Researcher: The target is a ZapA family cell division protein from Eubacteriales, possibly just one domain, and the binder is a nanobody.

Target: MINDIIEIKLNGKTYRARLDMGAIAAAQFDVQKVKENMTVVEMFDSIKKENYKVINSLIIESIKRCHPQLTTEDILEDMKLKEKSVIMGQVAELIKASLPIDEDKKKEME

Starting binder: DVQLQESGGGLVQAGGSLRLSCAASGSIDSFLIVGWWRQAPGKEREFVARILFNGKIELADSVKGRFTISIDSAENTLALQMNRLKPEDTAVYYCFAFHAASYWGQGTQVTVSS

The predicted pose of the binder on its target:
Amino acid sequence: MINDIIEIKLNGKTYRARLDMGAIAAAQFDVQKVKENMTVVEMFDSIKKENYKVINSLIIESIKRCHPQLTTEDILEDMKLKEKSVIMGQVAELIKASLPIDEDKKKEME
Amino acid sequence: DVQLQESGGGLVQAGGSLRLSCAASGSIDSFLIVGWWRQAPGKEREFVARILFNGKIELADSVKGRFTISIDSAENTLALQMNRLKPEDTAVYYCFAFHAASYWGQGTQVTVSS
């Protein structure tokens, strides 16, 4: 089983998600529609600044990697403002899971 | 561009303590994940401890209760306090940081004698 897939809970509903280069590229494309010339590095910088367009795009595109039938609108309906600290924790878990497999696999195999 | 340099390794008796430090060329607070990994002779590199940007701290089961990970923002360092050391803790310890890419230090040797 691929270990970079995690479960994300939004509004009580559980999604599988994977933050890979495909998800990052799709999130970058989505963010650039409203904020031109944002690089991947700038996207990661903006997470700690609570840029929720970037944060939401990373989560949504990661979920779509595991649920290709879902639309952005389907997922947005479960992303509530009252859960913003939970959403930040989920981005942290996605980034952690996306680290090189050797790092995560070594932890699991030992 | 980012450079990480470990220090504080050495030879210590079983039951003893060591404190490792990792200096970063940029601000340590700018990373989304910082941590420590180790590699014993003939083994693959294994996770020891990390701090996520949301404040969550994770430790490998083998070091829980003995090791503490922390950031010293004033000194711009990541630290690993290692207590009650065992011979099984003998390894090269690597500082790790992530922001868009992964960065590794060169490692510092920790040797625990019985």

Where is the site?

Modeller: It spans target helix residues from Val40 to Ile47 and from Met88 to Lys96, plus neighbouring loops. Numbering is sequential along each chain, not an antibody scheme. All structures and binding effects here are computed, not measured. Each round mutates the best binder so far, the reference.

Researcher: The first round changes isoleucine 33 to leucine, glutamate 58 to serine and serine 102 to arginine. Ile33 packs against target Ile95, Lys96 and Leu99, Glu58 salt-bridges Lys96, and Ser102 grazes Leu99 and Pro100. Might this variant bind more poorly?

Modeller: Yes, far poorer binding is expected, with no reliable pose. Losing the salt bridge may contribute, but the mutations cannot be separated.

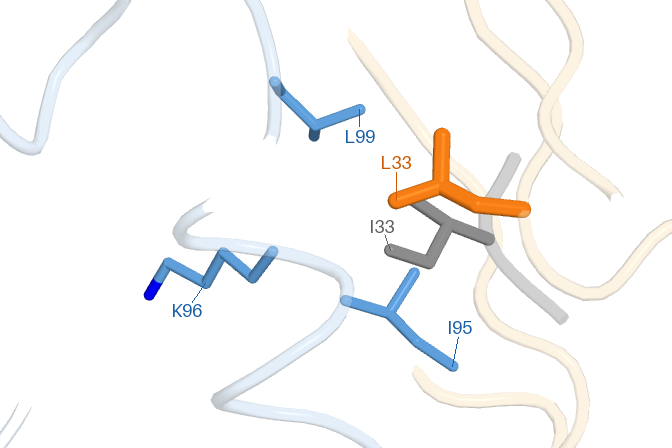
Isoleucine 33 to leucine near Ile95, Lys96 and Leu99, with the old side chain gray, the new orange and target residues blue. In every panel, a dashed line is a polar contact in that particular model; the text goes by what most predictions agree on, which may be fewer bonds.

Researcher: Would serine 30 to arginine, alanine 100 to serine and serine 102 to glycine hurt? Ser30 brushes target Lys48, Ala100 meets Val41, and Ser102 skims Leu99 and Pro100.

Modeller: No, they are predicted to help, and this becomes the reference. Arg30 salt-bridges target Asp45, Ser100 reaches Val41 and Phe44, and Gly102 makes no lasting contact. The charge pair plausibly helps, though the credit is shared.

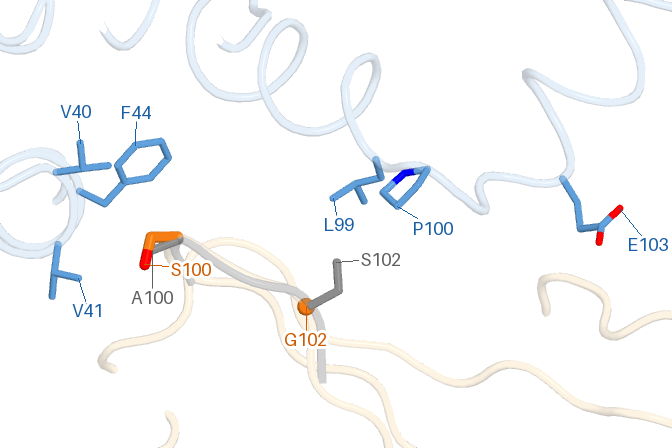
Alanine 100 to serine and serine 102 to glycine, with target Val41, Phe44 and Leu99.

Researcher: Ile33 covers target Ile95, Lys96 and Leu99, and Asn54 touches Ala92. His99 lies against Val41, Phe44 and Asp45, hydrogen-bonding to Asp45's side chain and backbone. How would isoleucine 33 to valine, asparagine 54 to aspartate and histidine 99 to asparagine fare?

Modeller: Likely worse than the reference. Val33 keeps only Leu99, Asp54 grazes Gly89 and Ala92, and Asn99 keeps one hydrogen bond to Asp45. Binder Leu32 gains Ile47, but the smaller side chains probably cover too little.

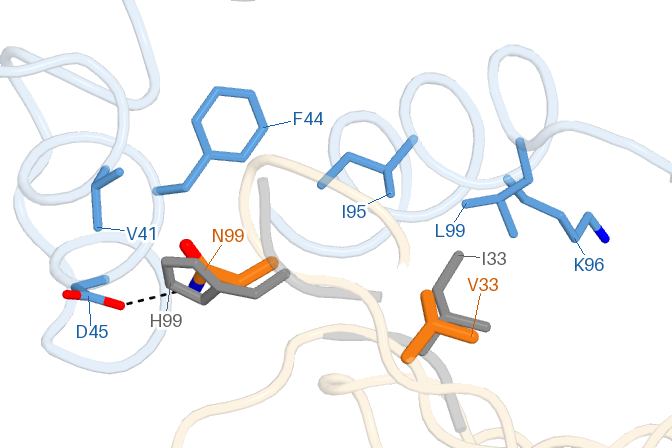
Histidine 99 to asparagine and isoleucine 33 to valine, with target Phe44, Asp45 and Leu99.

Researcher: Phe53 in CDR2 contacts target Ile47, Lys48, Met88, Val91 and Ala92. Is binding preserved, improved or reduced following phenylalanine 53 to leucine?

Modeller: Improved, in the prediction, so Leu53 joins the reference. It keeps only Ile47, Val91 and Ala92, but a smaller hydrophobic group may settle between the helices more easily.

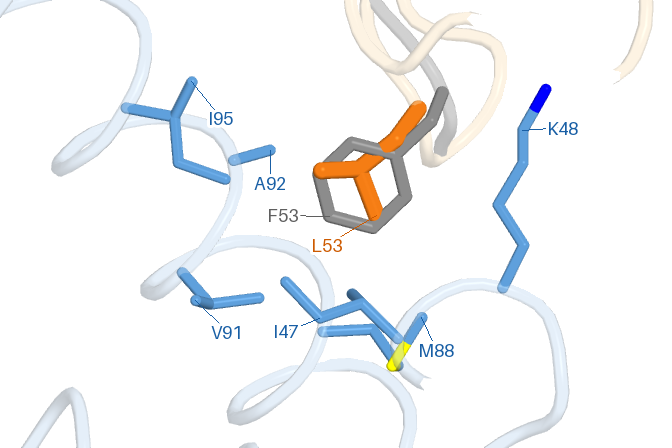
Phenylalanine 53 to leucine among target Ile47, Val91 and Ala92.

Researcher: Phe31 in CDR1 makes a backbone hydrogen bond with target Lys48. Might phenylalanine 31 to leucine weaken binding?

Modeller: Yes, poorer binding is expected. That bond survives, but binder Leu53 loses target Ile47. Perhaps the ring braces the binding loops.

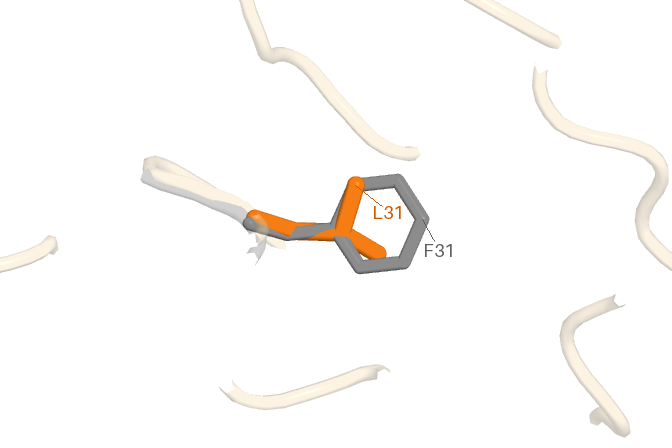
Phenylalanine 31 to leucine, with no target residue close enough to draw.

Researcher: Leu53 rests on target Ile47, Val91 and Ala92. Would leucine 53 to arginine hurt?

Modeller: Yes, it's predicted to hurt badly, leaving no dependable pose. A charge probably suits this greasy patch poorly, especially near target Lys48.

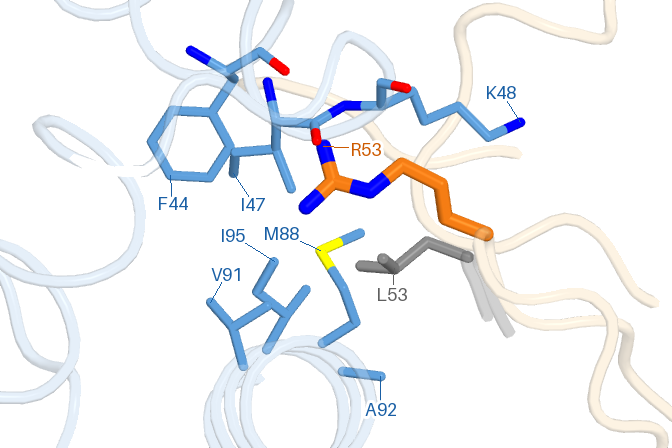
Leucine 53 to arginine, overlaid on the reference pose near target Ile47, Lys48 and Val91.

Researcher: Asp29 has a backbone hydrogen bond with target Lys48, Leu32 packs against Phe44 and Lys48, and Arg50 lies against the similarly charged Lys96. Were the binder to carry aspartate 29 to asparagine, leucine 32 to threonine and arginine 50 to aspartate, how would it fare?

Modeller: Likely far worse, and its placement is uncertain. Aspartate could in principle attract Lys96, but shortening residues 32 and 50 may sacrifice packing.

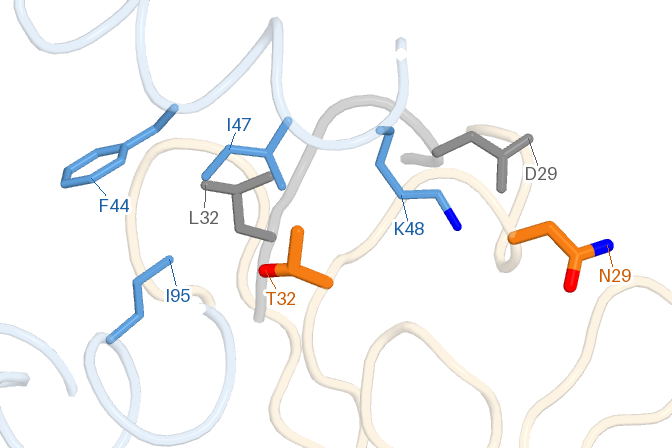
Leucine 32 to threonine and aspartate 29 to asparagine, near target Phe44 and Lys48.

Researcher: Ser100 in CDR3 touches target Val41 and Phe44. Is binding preserved, improved or reduced after serine 100 to aspartate?

Modeller: Greatly reduced, by prediction. Asp100 touches the same residues, so the likely cost is pressing a charge, which prefers water, against hydrophobic side chains.

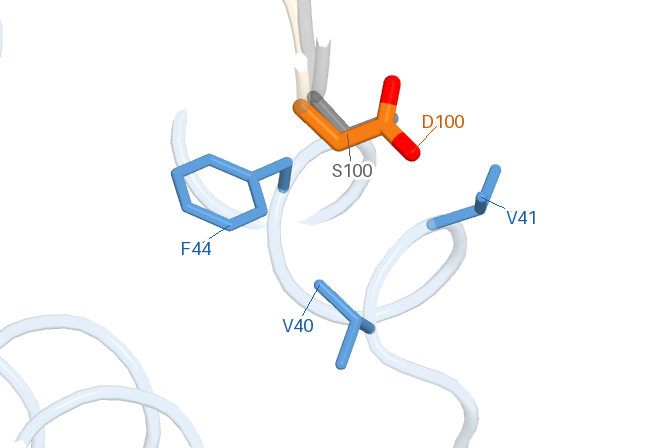
Serine 100 to aspartate beside target Val40, Val41 and Phe44.

Researcher: Leu32 meets target Phe44 and Lys48, Asn54 skims Met88, Gly89 and Ala92, and Ser100 meets Val41 and Phe44. Might leucine 32 to isoleucine, asparagine 54 to aspartate and serine 100 to tryptophan bind more poorly?

Modeller: Yes, much poorer binding is expected. Trp100 adds target Met21, Ile24 and Val40, Ile32 trades Lys48 for Ile95, and Asp54 contacts Met88 and Gly89. However, binder Phe31 loses its bond to Lys48, and binder Trp104 leaves Ile101. The added bulk may shift the whole binder.

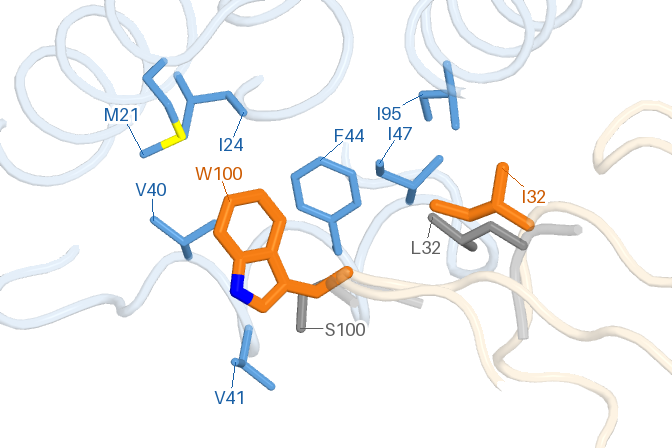
Serine 100 to tryptophan and leucine 32 to isoleucine, with target Met21, Val41, Phe44 and Ile95.

Researcher: Would leucine 32 to isoleucine hurt alone, at that contact with target Phe44 and Lys48?

Modeller: Yes, it's predicted to hurt severely, with no trustworthy pose, so the previous loss need not come from tryptophan. Isoleucine is equally hydrophobic but branches nearer the backbone, suggesting that shape matters.

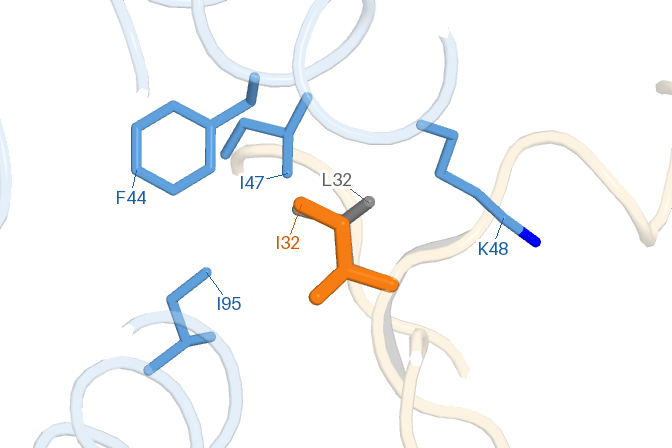
Leucine 32 to isoleucine near target Phe44, Ile47 and Lys48.

Researcher: Leu32 sits on target Phe44 and Lys48, Arg50 on Lys96, and Phe96 on Leu99. How would leucine 32 to phenylalanine, arginine 50 to glutamate and phenylalanine 96 to methionine compare?

Modeller: Likely far worse than the reference, with no clear pose. A ring at 32 may crowd Phe44, though the other mutations could be responsible.

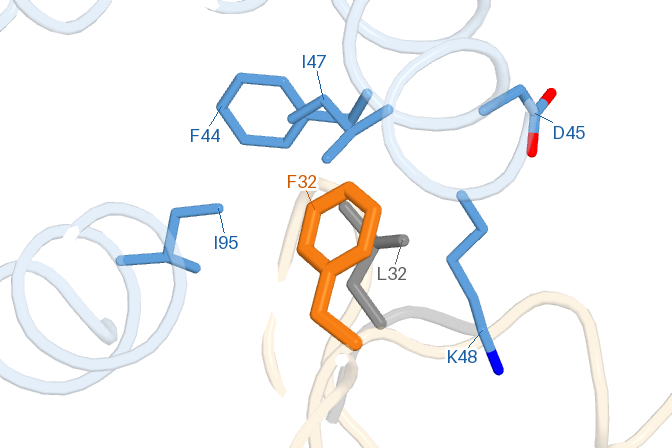
Leucine 32 to phenylalanine near target Phe44, Asp45 and Lys48.

Researcher: Is binding preserved, improved or reduced when leucine 32 to proline alters the contact with target Phe44 and Lys48?

Modeller: Sharply reduced in the model, which cannot place the binder reliably. Proline lacks leucine's reach and constrains the backbone, perhaps distorting CDR1.

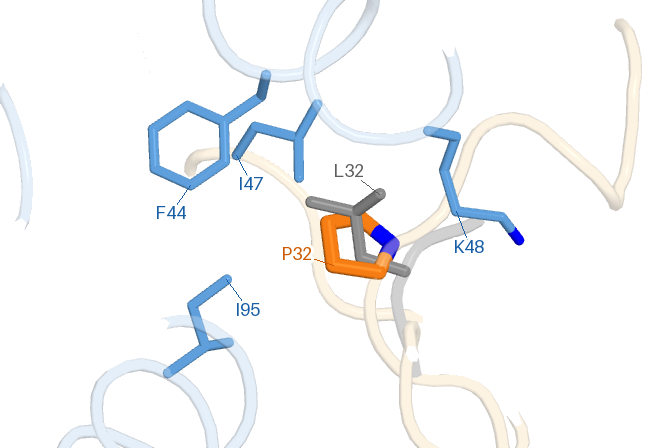
Leucine 32 to proline near target Phe44, Lys48 and Ile95.

Researcher: Phe31 reaches target Lys48 through its backbone. Might phenylalanine 31 to aspartate bind more poorly?

Modeller: Yes, far poorer binding is expected, without a settled pose. Aspartate offers the same backbone, so direct contacts don't explain it. A structural role for the ring would fit both this and the leucine result.

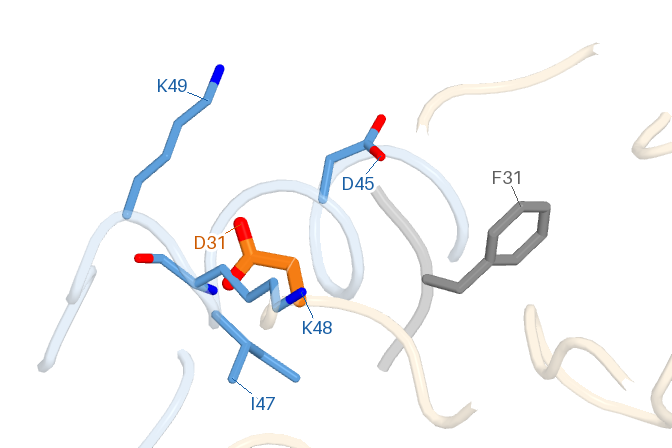
Phenylalanine 31 to aspartate, overlaid on the reference pose near target Asp45, Lys48 and Lys49.

Researcher: Would phenylalanine 31 to lysine, leucine 32 to tyrosine and asparagine 54 to aspartate hurt? The first two contact target Lys48, Leu32 also meets Phe44, and Asn54 brushes Met88, Gly89 and Ala92.

Modeller: Yes, a large loss is predicted, and no convincing pose emerges. Replacing two sensitive CDR1 residues is a plausible cause, though no mutation is isolated.

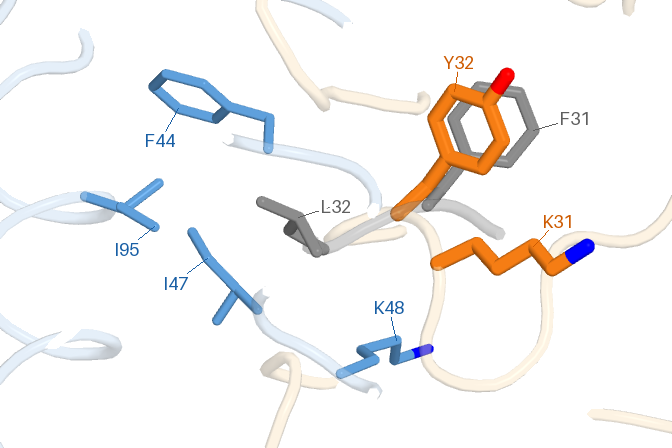
Leucine 32 to tyrosine and phenylalanine 31 to lysine, overlaid on the reference pose near target Phe44 and Lys48.

Researcher: Ser100 lies against target Val41 and Phe44. Were the binder to carry serine 100 to threonine, how would it fare?

Modeller: Likely better, making this the reference. Thr100 keeps both contacts, and binder Leu53 gains target Lys48. The extra methyl probably fills out the hydrophobic contact without adding charge or much bulk.

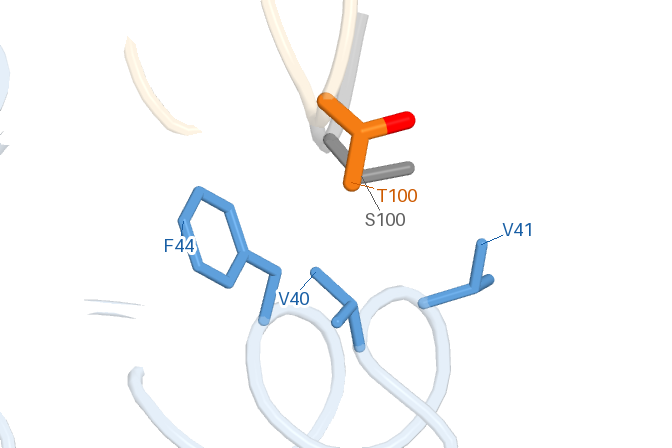
Serine 100 to threonine beside target Val40, Val41 and Phe44.

Researcher: Asp29 and Phe31 make backbone bonds with target Lys48, while Ile33 covers Ile95, Lys96 and Leu99. Is binding preserved, improved or reduced following aspartate 29 to glutamate, phenylalanine 31 to leucine and isoleucine 33 to glutamine?

Modeller: Greatly reduced, in the prediction. Both bonds persist, but Gln33 only grazes Lys96, Leu99 and Ile101. Despite new packing elsewhere, binder Leu53 loses Lys48 and His99 loses its bond to Asp45's backbone. Polar glutamine probably compounds the cost of Leu31.

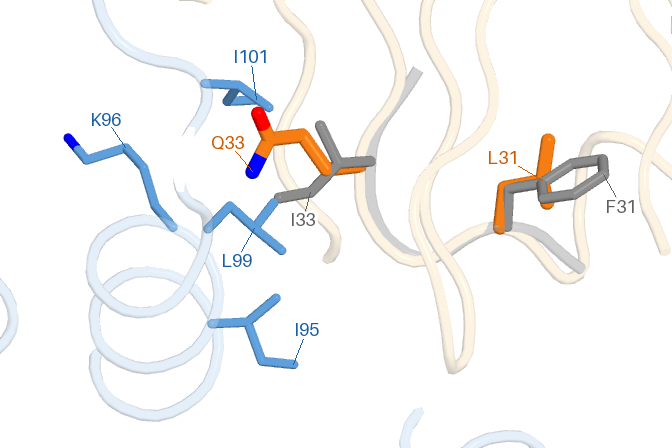
Isoleucine 33 to glutamine and phenylalanine 31 to leucine, with target Ile95, Lys96 and Leu99.

Researcher: Leu53 now contacts target Ile47, Lys48 and Ala92. Might leucine 53 to asparagine weaken binding?

Modeller: Yes, much poorer binding is expected, and the pose is uncertain. Asparagine is near leucine's size, so polarity is the likely problem.

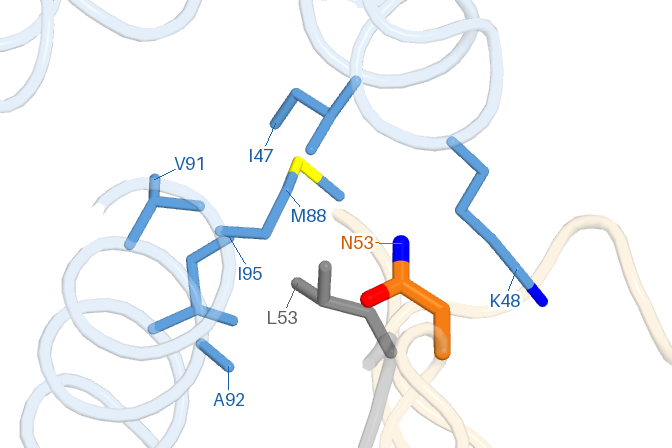
Leucine 53 to asparagine, overlaid on the reference pose near target Ile47, Lys48 and Ala92.

Researcher: Ala101 in CDR3 has no lasting target contact. Would alanine 101 to glutamine hurt?

Modeller: No real effect is predicted, and the reference stays. Glutamine makes no lasting contact either, presumably facing solvent.

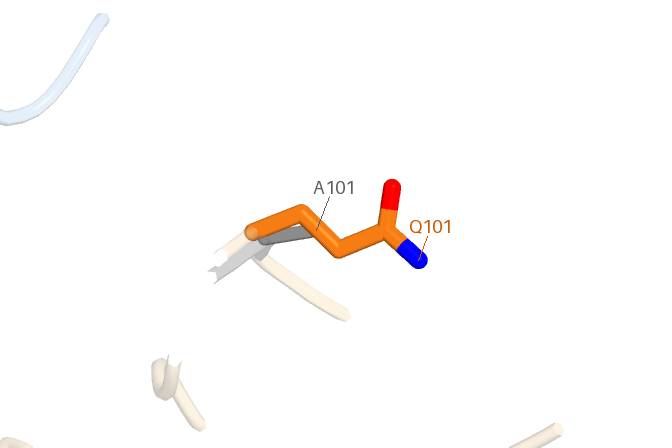
Alanine 101 to glutamine, with no target residue close enough to draw.

Researcher: His99 packs against target Val41, Phe44 and Asp45, and hydrogen-bonds twice to Asp45. How would histidine 99 to methionine fare?

Modeller: Likely worse than the reference. Met99 merely rests on Asp45, although binder Leu32 gains Ile47 and Asn54 gains Met88. Histidine probably suits this spot by combining a ring for packing with nitrogens for hydrogen bonding.

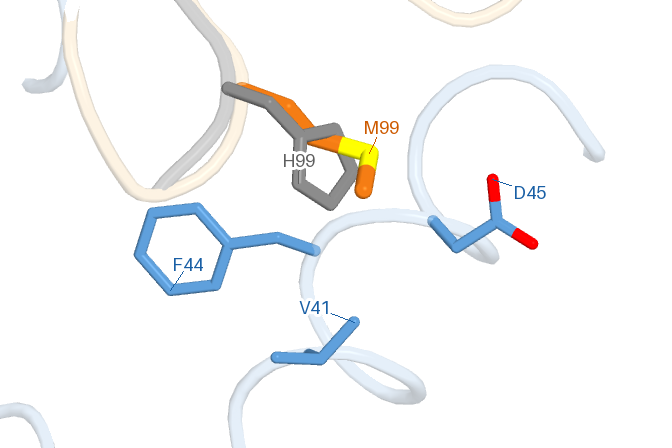
Histidine 99 to methionine beside target Val41, Phe44 and Asp45.

Researcher: Which design is best overall?

Modeller: The one with Arg30, Leu53, Thr100 and Gly102. It has a confidently modelled interface and is predicted to bind far better than the start.

Final binder: DVQLQESGGGLVQAGGSLRLSCAASGSIDRFLIVGWWRQAPGKEREFVARILLNGKIELADSVKGRFTISIDSAENTLALQMNRLKPEDTAVYYCFAFHTAGYWGQGTQVTVSS

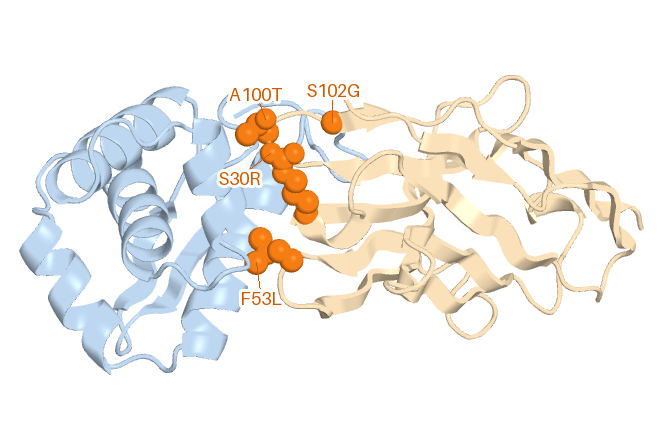
The final complex, target pale blue and binder pale orange, with side chains that differ from the start as orange spheres.

Researcher: What does this target want from a binder?

Modeller: The predictions favor well-fitted hydrophobic side chains: binder Leu32 on target Phe44, Leu53 on Ile47 and Ala92, and Ile33, Phe96 and Phe98 around Ile95 and Leu99. Position 100 suits small, neutral threonine against Val41 and Phe44. Polar contacts complete the interface, with binder His99 and Arg30 engaging target Asp45, Lys56 pairing with Glu93, Glu58 with Lys96, and the CDR1 backbone holding Lys48. Support is firmest for Phe31, Leu32, Leu53, His99 and Thr100, where single mutations make the comparison. The predictions argue against polar residues at 53, a negative charge at 100, reshaping Leu32, or removing the rings at 31 and 99.